Mutating a minibinder against a T9SS type A sorting domain

The binder covered a face of β-strands, and the loops at their edges, on a T9SS type A sorting domain-containing protein from a Poribacteria bacterium. This surface mixed aromatic and small polar side chains with scattered charges. The 76-residue minibinder met it mainly with helices 1 and 3.

Target: MEIEPKGKKHVKLGEIKKNQLLQNFPNPFNPETWIPFQLAETADVTIRIHTANGLLVRTLSLGTMAAGVYSTQSQAAYWDGCNDKGESVSSGVYFYTIDTGDFSATRKMLIRK

Starting binder: DDSLFFLFMVILTSNDKQIRKNAREVFKIYAKKMSPSEKKKYKRMFKSIFKVYVEENLGLTEEKEKEALESLELLD

The two are predicted to dock like this:
Amino acid sequence: MEIEPKGKKHVKLGEIKKNQLLQNFPNPFNPETWIPFQLAETADVTIRIHTANGLLVRTLSLGTMAAGVYSTQSQAAYWDGCNDKGESVSSGVYFYTIDTGDFSATRKMLIRK
Amino acid sequence: DDSLFFLFMVILTSNDKQIRKNAREVFKIYAKKMSPSEKKKYKRMFKSIFKVYVEENLGLTEEKEKEALESLELLD
């Protein structure tokens, strides 16, 4: 792991950079949540939100993002609880899958209206 | 393109054996056409989903679990 001097956000001295998908907050949520993650390297980031039955609900295309920790409301991915048509989805269990090309992970979240 | 994602989710979740069989046949055709780098990308993604479905005990029968693992092997 390399320490990035001066001006670099999200990298701290002594931390090992790693790719990680973190628990959304709030969880449970209504109607919106933030999805934090870490990138070990610059990557093109996509998060797919789907039901337990495999229905794709929403794709969050975040574009190219620098290595770093994206853990605050101003940095994390944002989901308003709507599908690709802008319709609010129902209460229940959903899953979110991050894809950076070289890294993928999946976690569970709960909408409670 | 989300076609392969859709096919894998059908294989993993459908309770209809014929629908899963059809999805596996199409999945195989797509997998044969993929580059090694595409295979690695999709395998990582689908393994992460499969792992969560197993860990969360989301109703995978032994048959569906076997079928999903066989489909992942097509991406080796």
């Amino acid at each position: 792991m390399e320490i990035e001097p001066k001006g670099k956000k999200h990298v701290k001295l002594g931390e090992i950079k790693k790719n990680q998908l973190l628990q959304n907050f709030p969880n449970p949520f209504n109607p919106e949540t933030w999805i934090p993650f870490q990138l070990a390297e610059t990557a093109d980031v996509t998060i797919r939100i789907h039901t337990a039955n495999g229905l794709l609900v929403r794709t969050l295309s975040l574009g190219t993002m620098a290595a770093g920790v994206y853990s605050t409301q101003s940095q994390a991915a944002y989901w308003d609880g709507c599908n690709d048509k802008g319709e609010s989805v129902s209460s229940g269990v959903y899953f979110y899958t991050i894809d950076t090309g070289d890294f993928s992970a999946t976690r569970k979240m709960l909408i409670r209206k | 393109d989300d076609s392969l994602f859709f096919l894998f989710m059908v294989i993993l979740t459908s309770n209809d054996k014929q629908i899963r069989k059809n999805a596996r046949e199409v999945f195989k055709i797509y997998a044969k056409k993929m580059s090694p780098s595409e295979k690695k990308k999709y395998k990582r993604m689908f393994k992460s989903i499969f792992k969560v479905y197993v860990e969360e005990n989301l109703g995978l029968t032994e048959e569906k679990e076997k079928e999903a693992l066989e489909s992942l092997e097509l991406l080796d």

Every structure and binding verdict here came from computation, and none from experiment. Each candidate was made from, and compared with, the best design so far, called the parent.

1. The first candidate changed K to R at position 41 and L to M at position 58. In helix 3, K41 had lain against target D99 and G101, while L58, in a loop, had touched target F95. In this binder, the pair was predicted to boost binding, and it became the parent. R41 added a salt bridge to D99, M58 reached target A52 as well as F95, and binder Y53 gained contact with F95. Better charge pairing or fuller packing could each have helped.

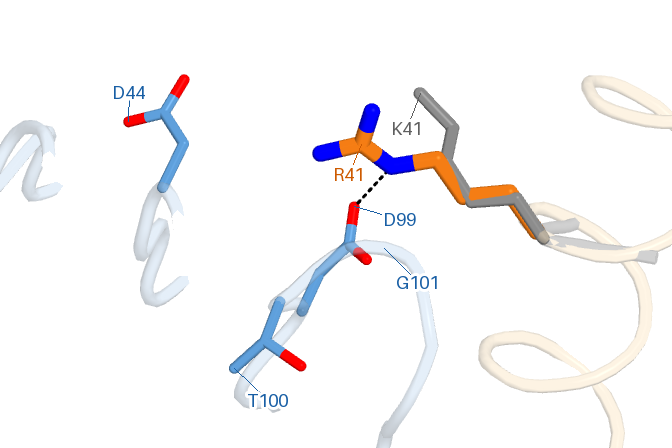
K to R at position 41 near target D99 and G101, with the old side chain gray, the new one orange and target residues blue. Dashes in these pictures mark polar contacts in a single prediction; a bond that most other predictions lack is treated as absent in the text.

2. Next came T to V at position 13, in helix 1, where threonine had touched target N53 and hydrogen-bonded to its backbone. Taken on its own, the mutation appeared to favor binding in the model, and it was carried forward. V13 kept the packing without the hydrogen bond. Valine has nearly threonine's shape, so fit may have mattered more than the hydroxyl.

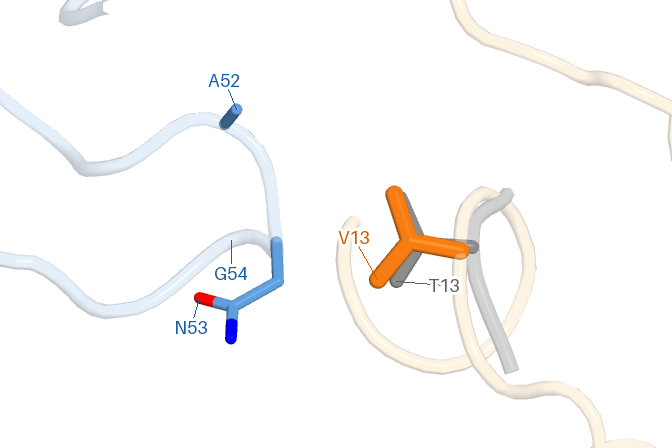
T to V at position 13, beside target A52, N53 and G54.

3. This candidate changed I to N at position 49, a helix 3 residue that had rested on target T106. It was flagged as probably far looser than the parent and was dropped. The model could not place the binder reliably. A polar amide was likely a poor substitute for a hydrophobic side chain lying against the strands.

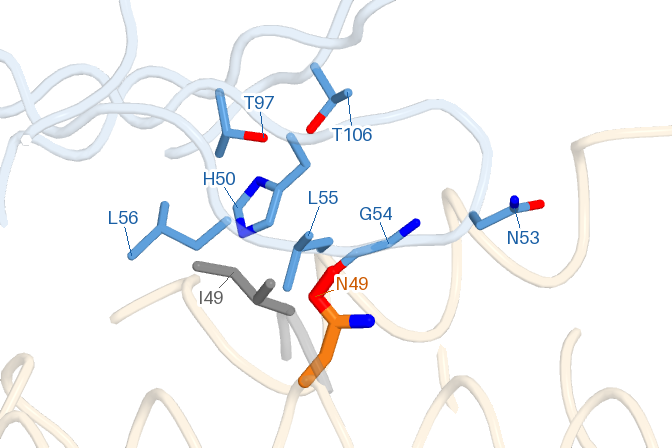
I to N at position 49, with target H50, T97 and T106.

4. The next mutation was F to Y at position 5, in helix 1, whose ring had lain on target R48, H50 and L56. The model expected binding to hold, and the parent stayed. Y5 kept those contacts and added a hydrogen bond to H50. That bond may only have repaid the cost of taking the hydroxyl out of water.

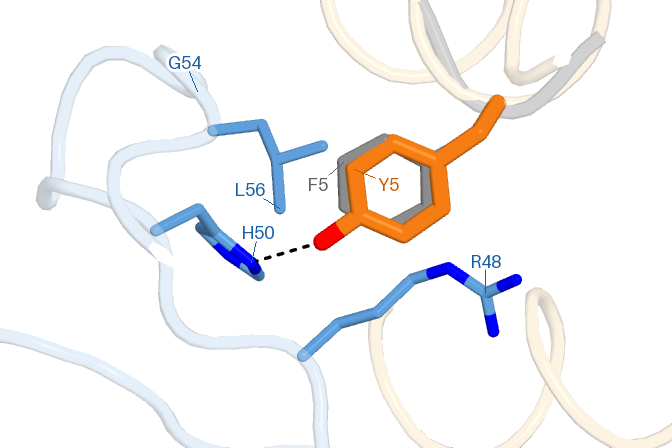
F to Y at position 5, among target R48, H50 and L56.

5. This candidate combined F to I at position 5, M to I at position 45 and Y to Q at position 53. F5 had covered target R48, H50 and L56, and M45 target R48 and T97. Y53 had touched target H50, A52 and F95 and hydrogen-bonded to the backbone of target T51 and A52. The set was predicted to reduce binding sharply and was discarded. I5 retained only H50, I45 shifted to target D99, and Q53 merely grazed A52 and F95. Losing both aromatic rings plausibly thinned the interface, though no mutation was isolated.

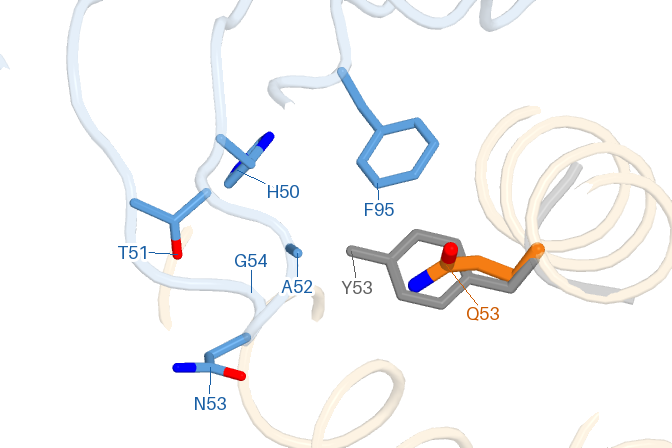
Y to Q at position 53, near target H50, T51, A52 and F95.

6. Helix 3 received R to Q at position 44, V to I at position 52 and E to M at position 56. R44 had hydrogen-bonded to the backbone of target G101 and D102 and formed a salt bridge with D102. V52 had touched target F95 and T106, and E56 had paired with target K108. Taken together, the mutations appeared to strongly disfavor predicted binding and were dropped. No reliable complex emerged. Lost charge pairs or crowding at position 52 could have been responsible.

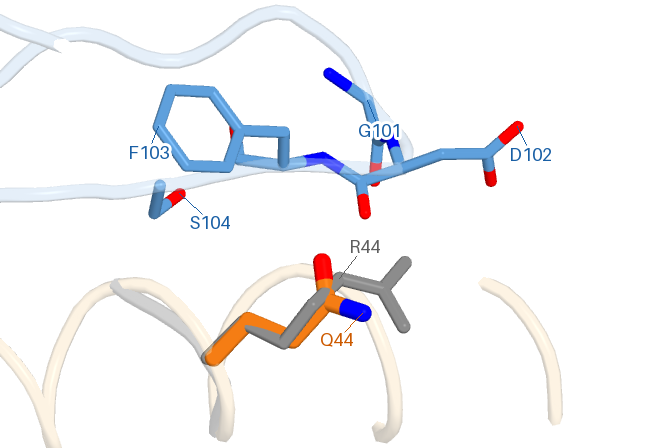
R to Q at position 44, laid onto the earlier design's pose near target G101 and D102.

7. The next pair was S to Q at position 48 and M to A at position 58. Binder S48, in helix 3, had touched target A105 and hydrogen-bonded to target T106, while M58 had rested on target F95. The candidate was flagged as probably much looser and set aside. Q48 touched target S104 and A105 without the hydrogen bond, and A58 scarcely reached F95. Despite new contacts elsewhere, binder I49 lost T106 and binder Y53 lost its bond to target A52, suggesting that the helix had shifted.

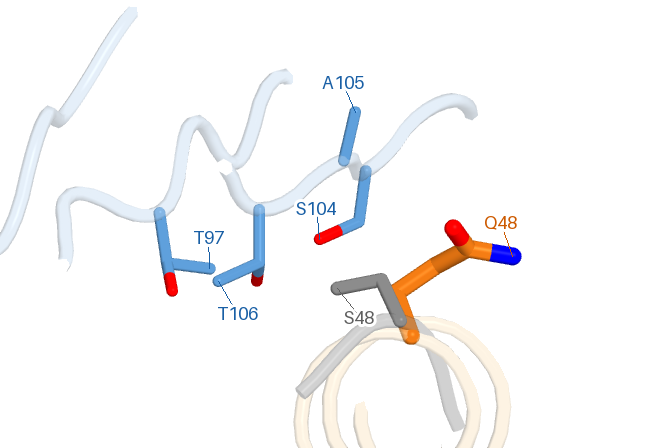
S to Q at position 48, beside target S104, A105 and T106.

8. This candidate changed I to W at position 49, where isoleucine had contacted target T106. The model expected binding to fall steeply, and the parent stayed. W49 reached target H50, F95 and T106 and hydrogen-bonded to target T97. However, binder F5 lost target L56, binder M45 lost T97, and binder Y53 lost its bond to target T51. The large ring probably displaced its neighbors. Together with the asparagine result, this suggested a need for moderate size and hydrophobicity.

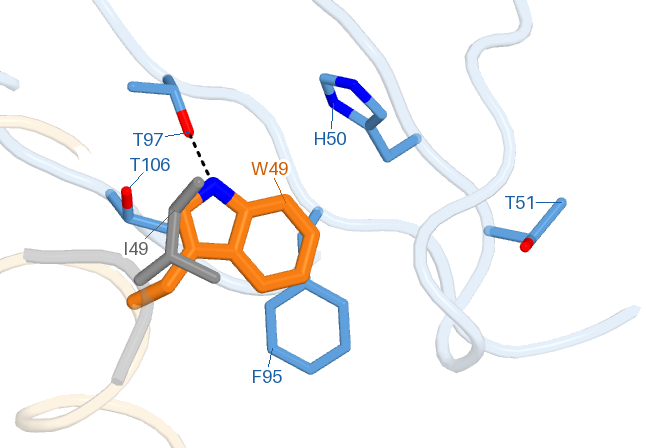
W replacing I at position 49, among target H50, F95, T97 and T106.

9. Next was E to Q at position 56, where glutamate had formed a salt bridge with target K108. In this binder, the mutation was predicted to reduce binding, and it was not kept. Q56 still touched K108, now through a neutral hydrogen bond. Because the two side chains are similar in shape, the missing charge was the likely cause.

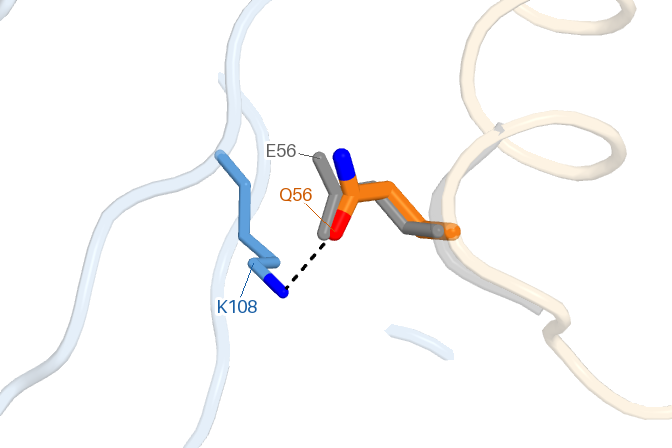
E to Q at position 56, beside target K108.

10. This candidate paired D to Y at position 2 with V to Q at position 52. D2, in the N-terminal loop, had formed a salt bridge with target R48 and touched target L56. V52 had sat on target F95 and T106. Together they appeared to disfavor binding heavily in the model and were dropped. The binder's placement became uncertain. Removing a charge pair and putting a longer, polar residue against F95 were both plausible causes.

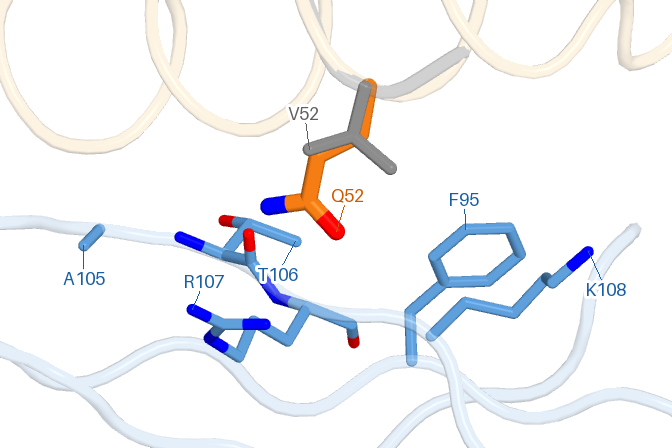
V to Q at position 52, laid onto the earlier design's pose near target F95 and T106.

11. The next mutation was R to Y at position 41, where arginine had touched target G101 and formed a salt bridge with target D99. It was flagged as probably far looser than the parent and rejected. Y41 touched both residues and hydrogen-bonded to D99, but binder D2, F5 and M45 each lost some packing. A rigid, neutral ring apparently could not stand in for a flexible positive side chain.

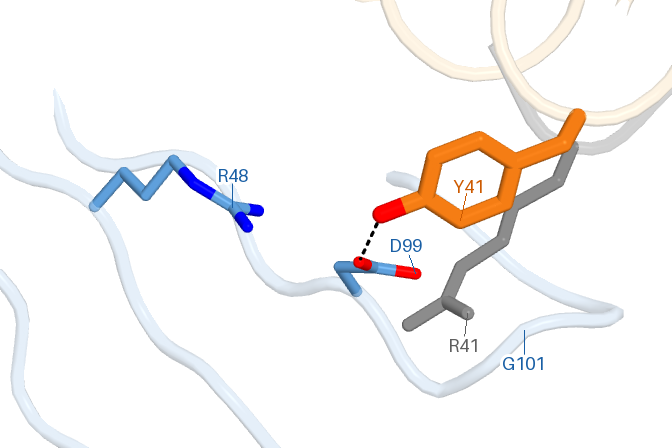
R to Y at position 41, near target R48, D99 and G101.

12. This candidate made V to E at position 13 and R to Q at position 41. V13 had leaned on target N53, and R41 had paired with target D99. The model expected binding to fall a long way, so neither was kept. It found no dependable arrangement of the complex. Losing the positive charge fitted the previous result, although the new glutamate may also have hurt.

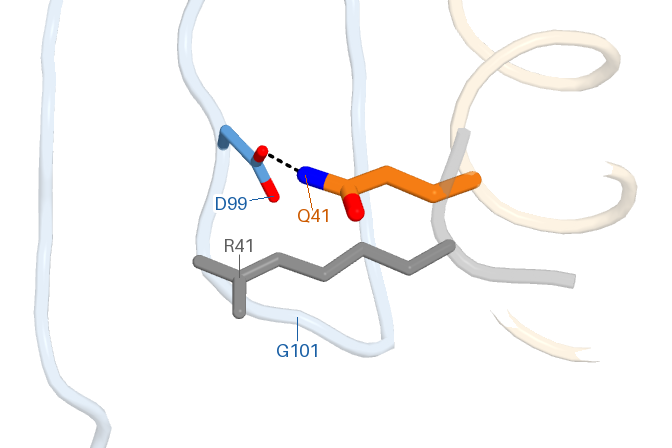
R to Q at position 41, with target D99 and G101.

13. Next came Y to N at position 53. The tyrosine had packed against target H50, A52 and F95 and bonded to the backbone of target T51 and A52. In this binder, the mutation was predicted to reduce binding greatly, and it was discarded. N53 of the binder made no lasting contact with the target. Like the glutamine tried earlier, it probably lacked the reach and flat surface to fill this site.

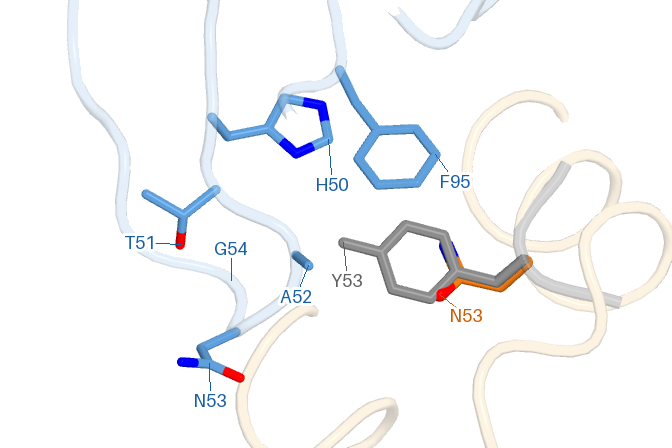
Y to N at position 53, near target H50, T51, A52 and F95.

14. This candidate joined E to L at position 56 with M to V at position 58. E56 had paired with target K108, and M58 had touched target F95. Taken together, they appeared to disfavor predicted binding, and the parent stayed. L56 of the binder packed on F95 and K108 without a salt bridge, while V58 only brushed target A52 and F95. The added hydrophobic contact seemingly did not make up for the lost charge and shorter reach.

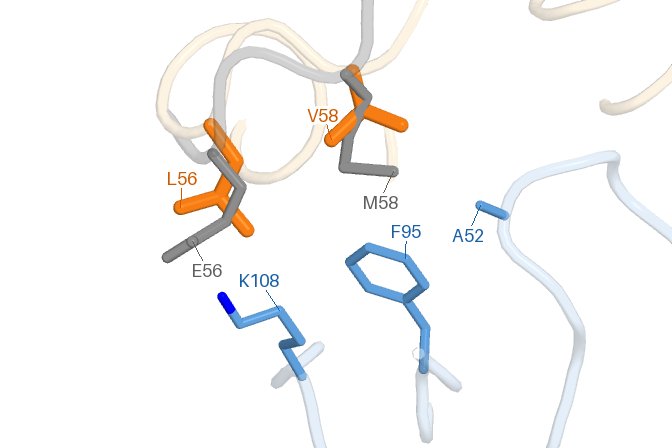
E to L at position 56 and M to V at position 58, with target A52, F95 and K108.

15. The next set was F to N at position 6, I to K at position 19 and V to A at position 52. Neither F6 in helix 1 nor I19 in helix 2 had touched the target steadily, whereas V52 had sat on target F95 and T106. The candidate was flagged as probably tighter and became the parent. Binder N6 grazed target L56, K19 stayed clear, and binder A52 kept both of valine's partners. Binder S48 gained target S104, and E56 gained F95. Alanine may have let helix 3 settle closer, but the other mutations could also have contributed.

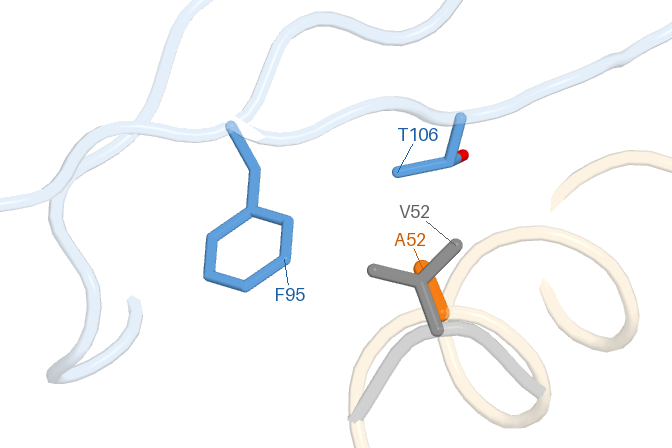
V to A at position 52, against target F95 and T106.

16. This candidate changed F to W at position 5, N to I at position 6 and E to Q at position 56. F5 had covered target R48, H50 and L56, and N6 had grazed that leucine. E56 had touched target F95 and paired with target K108. The model expected binding to fall, and the set was dropped. W5 kept the same partners, I6 made no steady contact, and Q56 traded the salt bridge for a hydrogen bond. That trade had been unfavorable alone and might explain the result.

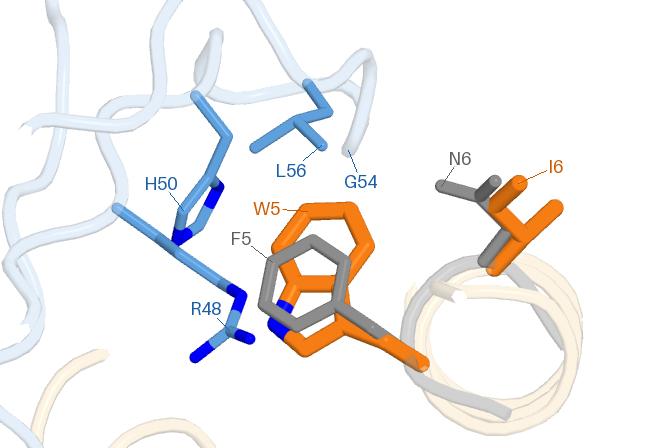
F to W at position 5 and N to I at position 6, near target R48, H50 and L56.

17. Next came D to Y at position 2, F to H at position 5 and L to I at position 72. D2 had paired with target R48, F5 had covered target R48, H50 and L56, and L72 in helix 4 had made no steady target contact. The combination was predicted to reduce binding and was not kept. Y2 hydrogen-bonded to R48, H5 barely reached target H50 and G54, and I72 stayed clear. Binder M9, M45 and I49 also lost contacts. The missing salt bridge and smaller, more polar ring probably shared the cost.

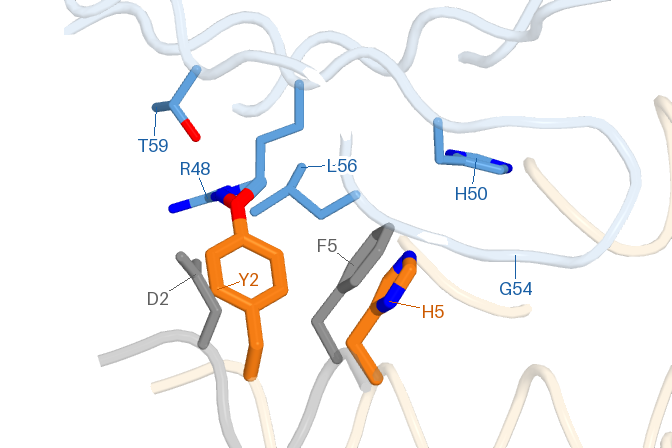
D to Y at position 2 and F to H at position 5, near target R48, H50 and L56.

18. This candidate combined V to M at position 13 with R to Y at position 41. V13 had touched target N53, and R41 had paired with target D99. Together they appeared to strongly disfavor binding in the model, and the parent stayed. M13 still touched N53, while Y41 again offered D99 a hydrogen bond in place of a salt bridge. Tyrosine alone had caused a large predicted loss, so little could be concluded about methionine.

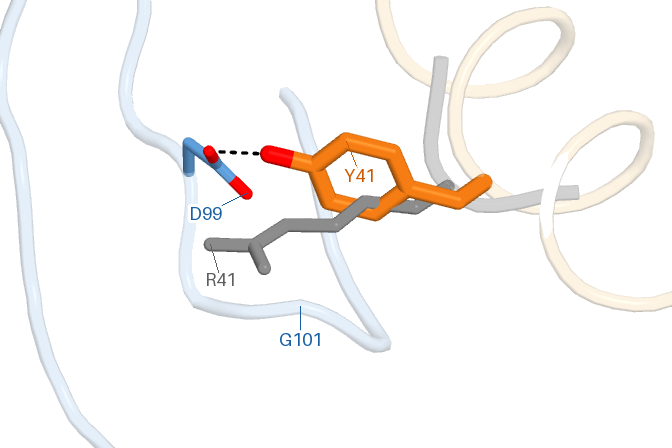
R to Y at position 41, beside target D99 and G101.

Candidate 15 was the best design overall, with a confidently modelled interface and far better predicted binding than the start. It carried F to N at position 6, T to V at 13, I to K at 19, K to R at 41, V to A at 52 and L to M at 58.

Final binder: DDSLFNLFMVILVSNDKQKRKNAREVFKIYAKKMSPSEKKRYKRMFKSIFKAYVEENMGLTEEKEKEALESLELLD

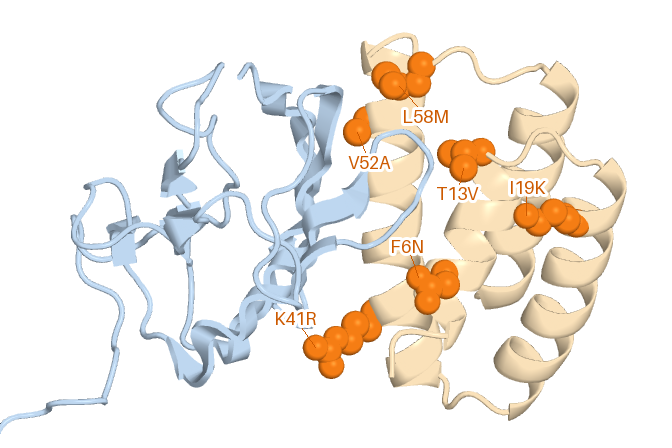
The final complex, with the target pale blue, the binder pale orange and side chains that differ from the start as orange spheres.

For this target, the predictions favored a closely fitted center with complementary charges around it. Single mutations gave the clearest guidance. Binder position 49 needed a medium hydrophobic residue over target T106, and position 53 a tyrosine reaching target H50, A52 and F95. Position 41 did best with arginine facing target D99, and position 56 with glutamate facing target K108. Position 5 accepted phenylalanine or tyrosine, and position 13 preferred valine to threonine.

Combined mutations gave weaker support for aspartate at position 2, arginine at 44, small residues at 48 and 52, and methionine at 45 and 58. The changes to avoid were neutralizing the salt bridges, shrinking the tyrosine at 53, and putting a polar or bulky side chain at 49. Extra hydrogen bonds or contacts did not by themselves improve predicted binding, especially when neighboring residues lost theirs.